Scientist: The target is a DALR anticodon-binding domain-containing protein from Actinomadura: MRYAFARAAAVGRRARDFGMRGGRPVGLERPEEQALLALLGEMPGWARHGELSGFLVRLADGFHDVYERCPALPQGEEKPGAVHAARITLAEAARIALSNGLKMIGEIPRERL

The starting design is a 73-residue minibinder: MKYEEYEKLAKQFDKPLIKLLIALMGYAFEIDESEKEQVKKFVKKLREYIDDEKEIEKARKLFKLYIEILREA

Predicted structure:
């Protein structure tokens, strides 16, 4: 969880260094992206059942899959596009959800490990 | 009850819109802030993407349920 949070925070910092911003979270059609969106939408259900720690592990794993397979920053000679802006927004949502979840279970979110 | 209401309302949005709302709800939620401030932040951001006031009001209701469920956990 702490590692995924720090990774998600790093995406935002690197995006700013590239002069890139988050954009409309549309066109996120990769299976990894869909799974992460589903997890974000499931957070209220997991919190209601008192299983938030287990959920945060799943959220962290879902973010790692996106981080590895759906890079938010252009790779190689790739140019910045709408999908990168959408992925930056998705990473920011994951960062905030992990931060809130860590706070709710009594942990301290750390952006740099 | 609130969770069931949340799910029913979420299903009323089309697929592209609900994906946007999920991302923005994750963005705007802050357990340490008042519900009023969180909803204000959410709506302000949402208006960057849609202009339909009826959809915005439905999304506001959805986010209020989201906050209430998480605070009761």
């Amino acid at each position: 969880m702490r590692y995924a949070f720090a990774r998600a925070a790093a995406v935002g910092r690197r995006a700013r260094d590239f002069g890139m911003r988050g954009g409309r979270p549309v066109g996120l059609e990769r299976p990894e992206e869909q799974a992460l969106l589903a997890l974000l939408g499931e957070m209220p259900g997991w919190a209601r059942h008192g299983e938030l720690s287990g959920f945060l592990v799943r959220l962290a794993d879902g973010f790692h899959d996106v981080y590895e397979r759906c890079p938010a920053l252009p790779q190689g000679e790739e140019k910045p596009g709408a999908v990168h802006a959408a992925r930056i927004t998705l990473a920011e949502a994951a960062r905030i959800a992990l931060s809130n979840g860590l706070k709710m279970i009594g942990e301290i979110p750390r952006e740099r490990l | 009850m609130k969770y069931e209401e949340y799910e029913k309302l979420a299903k009323q949005f089309d697929k592209p819109l609900i994906k946007l709302l999920i991302a923005l709800m994750g963005y705007a939620f802050e357990i340490d802030e008042s519900e009023k401030e969180q909803v204000k932040k959410f709506v302000k951001k949402l208006r960057e993407y849609i202009d339909d006031e009826k959809e915005i009001e439905k999304a506001r209701k959805l986010f209020k349920l989201y906050i209430e469920i998480l605070r009761e956990a």

How does it sit?

Colleague: Every structure and binding effect here is computed, not measured. Binder helices 1 and 4 gather Y3, Y6, Y66, I69 and L70 around target P44. Helix 2 sets I22 against target L37, L40 and G41, and the following loop meets target N100, K103 and M104. From helix 3, Y49 reaches target R24.

Scientist: What do Y49Q and L70W do?

Colleague: They lower predicted affinity. Y49 lies against target R24 and hydrogen-bonds to it through backbone, while L70 nestles against target M43, P44 and M104. Tryptophan may be too bulky there, but the mutant cannot be placed reliably, so its contacts are unknown.

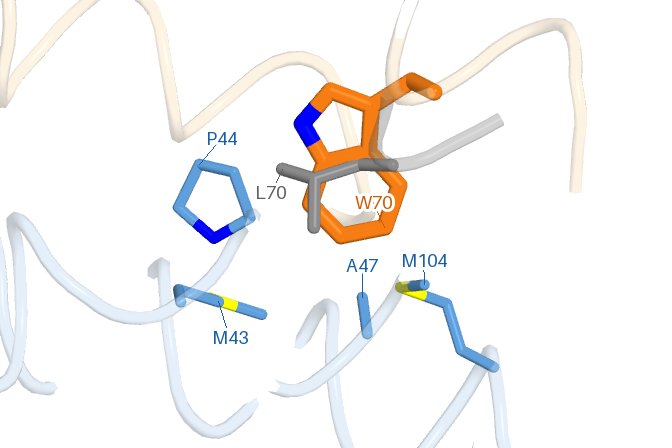
L70W on the starting pose near target M43, P44 and M104, with the old side chain gray, the new orange and target residues blue. These views use one predicted model apiece and draw its polar contacts as dashes; only those that persist from model to model count as bonds in the text.

Scientist: And K19T with I31L?

Colleague: Predicted affinity is about the same. T19 keeps target L37 but loses lysine's salt bridge to target E29 and hydrogen bond to Q34. L31 gives up the hold on target N100, K103 and M104, and binder E30 loses its K103 salt bridge. The contacts don't explain why this costs so little.

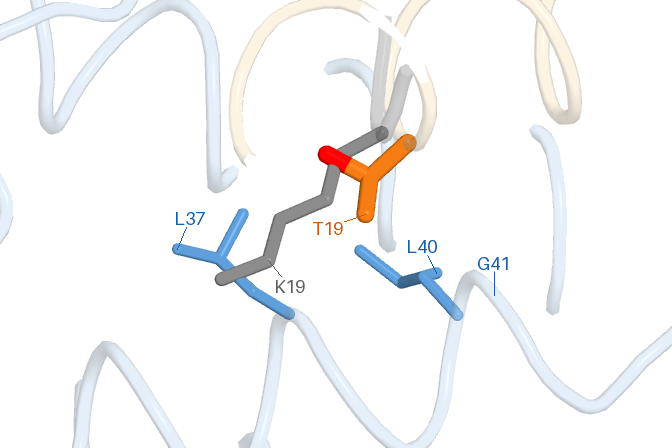
K19T near target L37, L40 and G41.

Scientist: What about Y6K, I22M and F29Y?

Colleague: That mutant has lower predicted affinity and an uncertain pose. The original side chains rest against target P44, the L37 patch and N100, respectively. Lysine probably covers proline less well than a ring does, though any of these substitutions could be responsible.

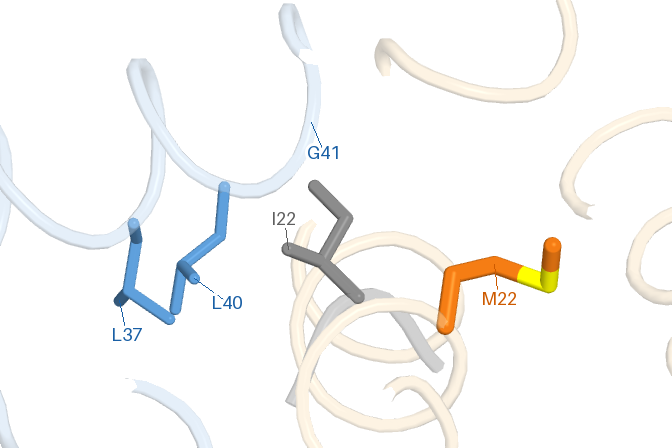
I22M on the starting pose, near target L37, L40 and G41.

Scientist: Y6S with Y49Q?

Colleague: Predicted affinity is lower, with no dependable pose. The binder gives up the rings lying against target P44 and R24, and smaller polar side chains plausibly cannot replace that surface.

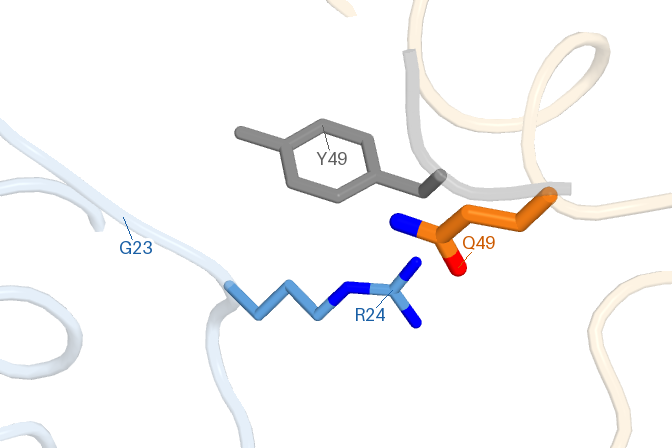
Y49Q on the starting pose, near target G23 and R24.

Scientist: How do Y6F, Y27D and I31D fare?

Colleague: Predicted affinity falls, and the placement is unclear. F6 retains a ring for target P44, but D27 would put negative charge near target E92, which Y27 touches. D31 would replace a hydrophobic contact with target M104. Either aspartate could be costly.

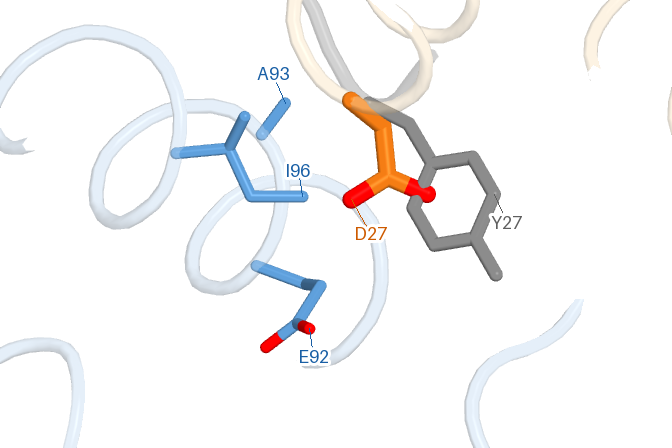
Y27D on the starting pose, near target E92, A93 and I96.

Scientist: And Y6F with L70V?

Colleague: This pair lowers predicted affinity and leaves the pose unresolved. Both original residues touch target P44. Valine may be too short to reach target M43 and M104, or tyrosine's hydroxyl may matter.

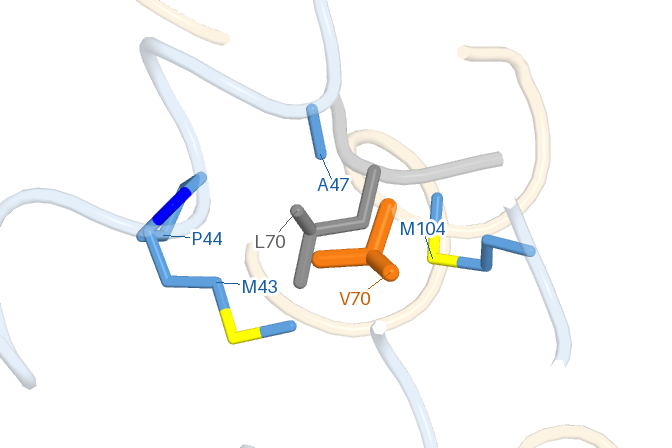
L70V near target M43, P44, A47 and M104.

Scientist: What happens with K19Q and G26A?

Colleague: Predicted affinity is much higher, making this the current lead. Q19 loses the salt bridge to target E29 but keeps Q34 and L37. Where glycine only grazes target A93 and I96, A26 sits against A93. Its methyl probably fills a gap and steadies helix 2, though the substitutions aren't tested separately. Binder Y6 also gains a hydrogen bond to the target G41 backbone, and binder K15 one to Q34.

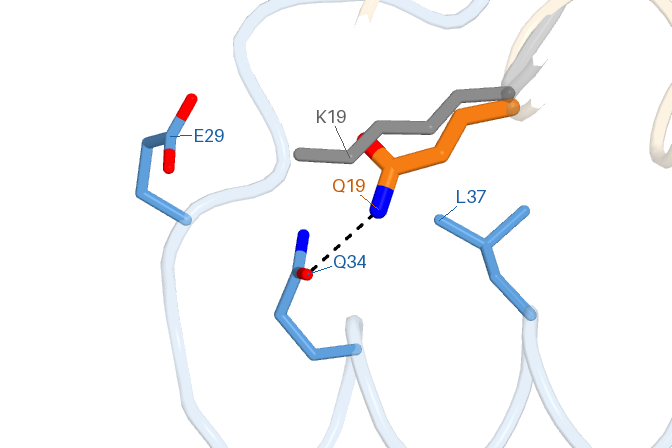
K19Q near target E29, Q34 and L37.

Scientist: On that background, Y3W and F29V?

Colleague: They give lower predicted affinity. W3 still meets target P44, G45 and R48. V29 keeps the backbone hydrogen bond to target N100 but loses the ring's packing there. Binder Y6 also leaves P44 and K15 leaves Q34, suggesting a looser fit overall.

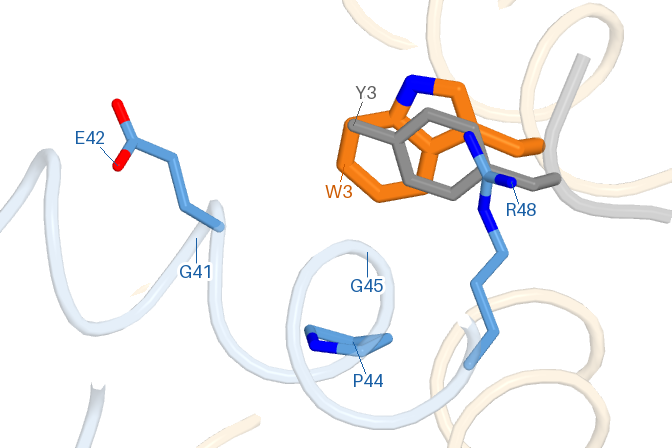
Y3W near target P44, G45 and R48.

Scientist: Y3H and Y6N?

Colleague: Predicted affinity is far lower, and no trustworthy pose emerges. Both tyrosines cover target P44, and Y6 also bonds to the G41 backbone. The smaller polar replacements probably lack the surface and reach.

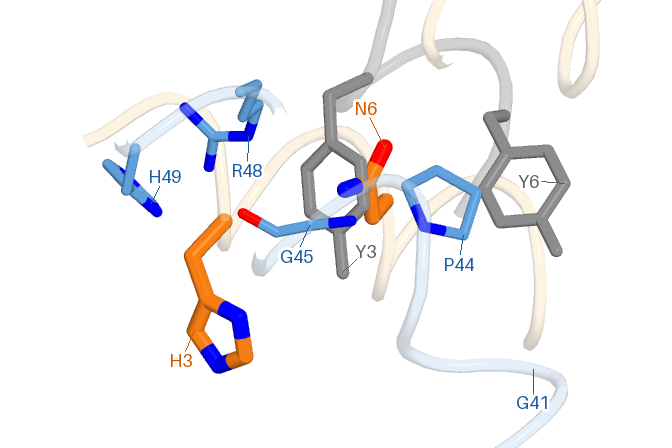
Y3H and Y6N on the lead's pose, near target G41, P44, G45 and R48.

Scientist: What about P16S with Y27K?

Colleague: Predicted affinity rises, and this becomes the current lead. Y27 by now touches target I96, whereas K27 stretches along E92, A93 and I96 and forms a salt bridge with E92. Lysine seems to suit this patch, offering a hydrocarbon stem and a positive tip. Neither proline nor serine at 16 makes lasting target contact, but that substitution could affect the helix. Binder K15 loses its bond to target Q34.

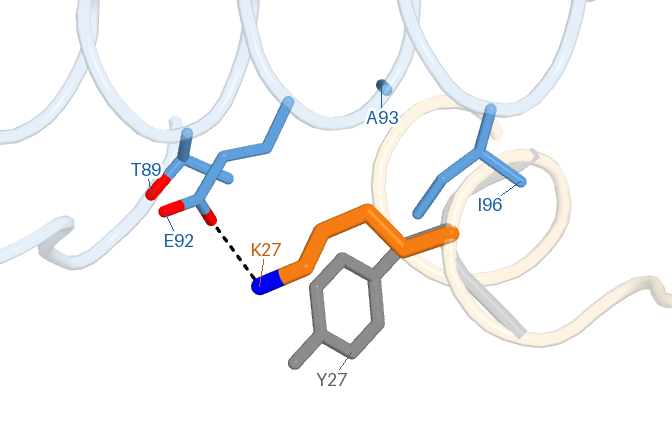
Y27K near target E92, A93 and I96.

Scientist: L20P and I69M?

Colleague: Their predicted affinity is lower. Binder position 20 shifts from target R24 and P25 to P25 and V26, while M69 keeps target P44. Binder Y3 loses P44 and R48, and Y6 loses P44. Proline may distort helix 2 and shift the binder.

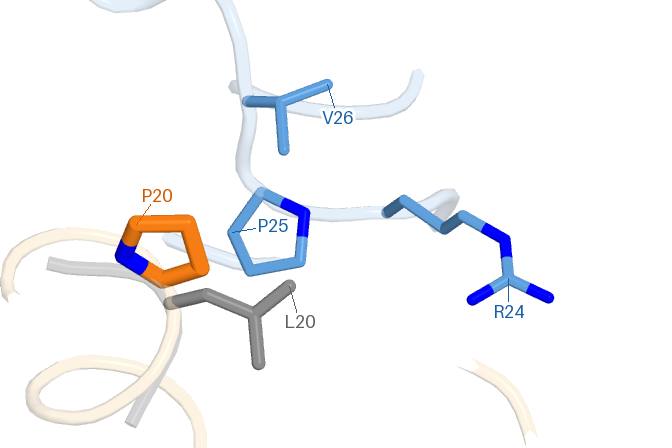
L20P near target R24, P25 and V26.

Scientist: And A23M with Y66M?

Colleague: Predicted affinity drops sharply. A23 touches target P25, while M23 also reaches L37, T89, L90 and A93, so the extra contacts may reflect crowding. M66 still meets target P44, though without a ring, and binder D32 loses its salt bridge to target K103.

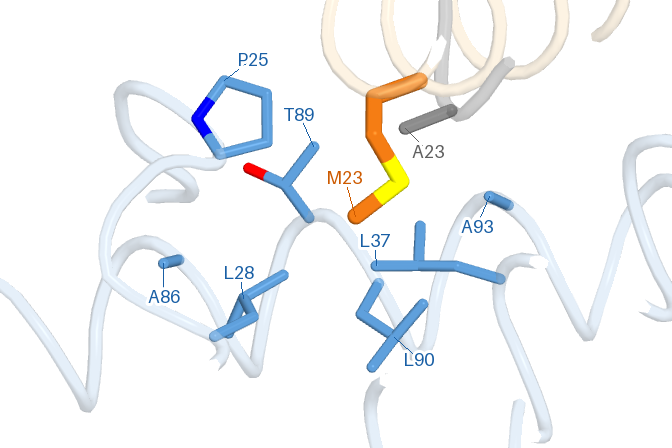
A23M near target P25, L37, T89, L90 and A93.

Scientist: What do A10M, L20I and V39I do?

Colleague: They raise predicted affinity, and all carry forward as the current lead. I20 trades target R24 for V26 while keeping P25, a reasonable match for a branched hydrophobe. P20 makes the same trade, however, so that alone is no explanation. M10 just brushes target G41, and position 39 stays off the interface, so both might act through the binder's own packing. Binder I22 also regains contact with target L37.

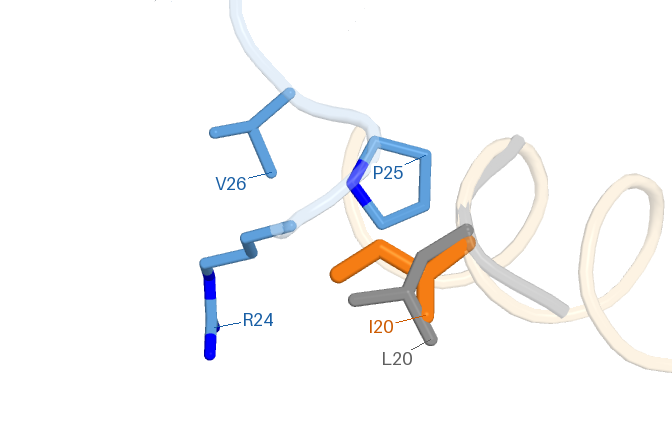
L20I near target R24, P25 and V26.

Scientist: Y3F with I22F?

Colleague: Predicted affinity hardly moves, so the current lead stays. F3 keeps target G45 and R48 but loses P44. F22 keeps target G41 and exchanges L37 and L40 for A38. New contacts, binder A26 with target L40 and binder K15 with target Q34, may compensate.

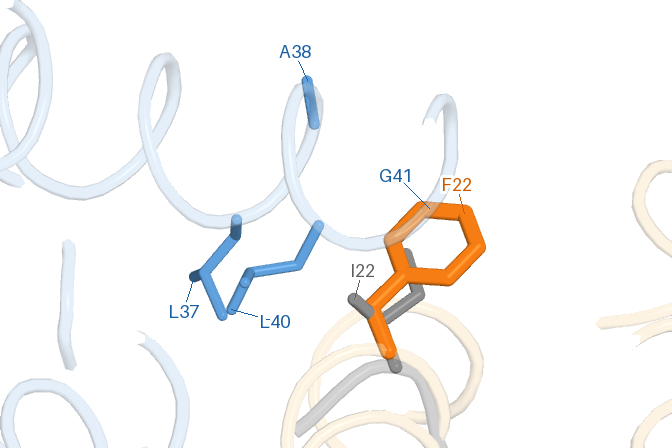
I22F near target L37, A38, L40 and G41.

Scientist: How about Y3L, E30L and Y66D?

Colleague: The mutant's predicted affinity is much lower, and its pose is doubtful. It removes two rings from target P44, puts a charge beside that nonpolar residue, and gives up the salt bridge to target K103. Their separate costs are unknown.

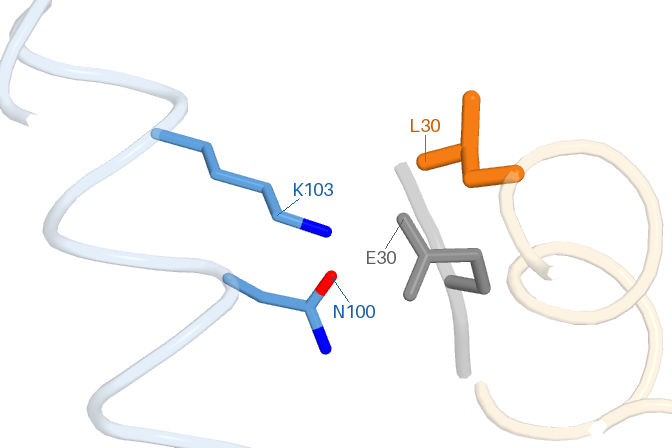
E30L on the lead's pose, near target N100 and K103.

Scientist: Y3R and I22D?

Colleague: There is a large fall in predicted affinity. R3 loses the tyrosine's contacts, perhaps repelled by target R48. D22 retains only target G41, and its charge is likely a poor match for L37 and L40. Binder Q19 also loses target Q34, and binder L70 loses P44.

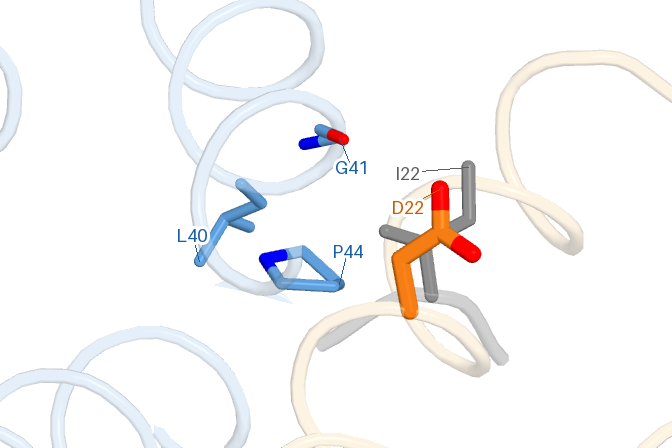
I22D near target L40, G41 and P44.

Scientist: And I20R with Y49D?

Colleague: Predicted affinity is essentially unchanged, so neither is kept. R20 still lies along target P25 and V26 but brings positive charge close to R24. D49 replaces tyrosine's packing against R24 and P25 with a salt bridge to R24, possibly offsetting the repulsion. Binder I22 loses target L37.

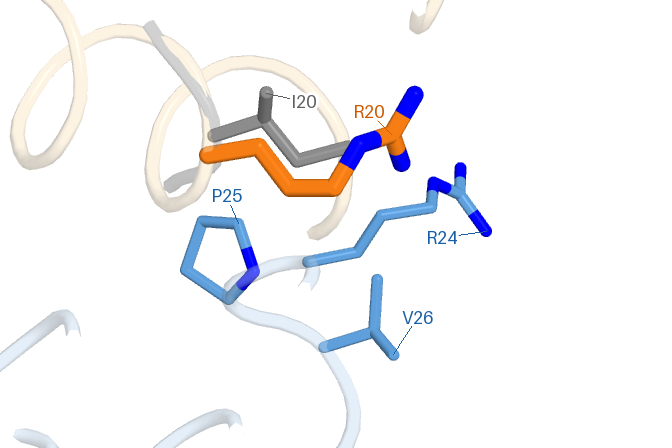
I20R near target R24, P25 and V26.

Scientist: Which design is best overall?

Colleague: The one carrying A10M, P16S, K19Q, L20I, G26A, Y27K and V39I. Its modelled interface is confident, and its predicted affinity is far higher than the starting design's: MKYEEYEKLMKQFDKSLIQILIALMAKAFEIDESEKEQIKKFVKKLREYIDDEKEIEKARKLFKLYIEILREA

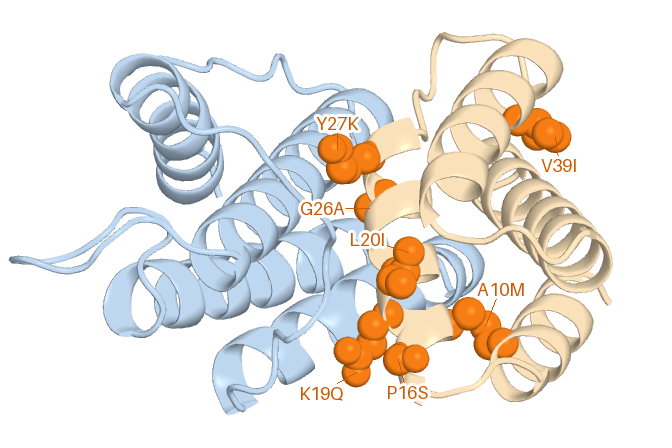
The final complex, with the target pale blue, the binder pale orange and side chains that differ from the start as orange spheres.

Scientist: So what does this target want from a binder?

Colleague: The predictions favor a hydrophobic cluster around target P44, with aromatics at binder positions 3, 6 and 66, plus I69 and L70. Along helix 2, they favor Q19 to hydrogen-bond with target Q34, hydrophobes at 20 and 22, alanines at 23 and 26, and K27 opposite target E92. Binder F29, E30 and I31 hold the target's N100 to M104 stretch, although the contacts at 30 and 31 look dispensable in one mutant. Binder Y49 covers target R24 and P25.

They disfavor small polar or charged replacements around target P44, aspartate at binder 22 or 27, proline at 20 and bulk at 23. Since every mutant combines substitutions, these preferences remain inferences.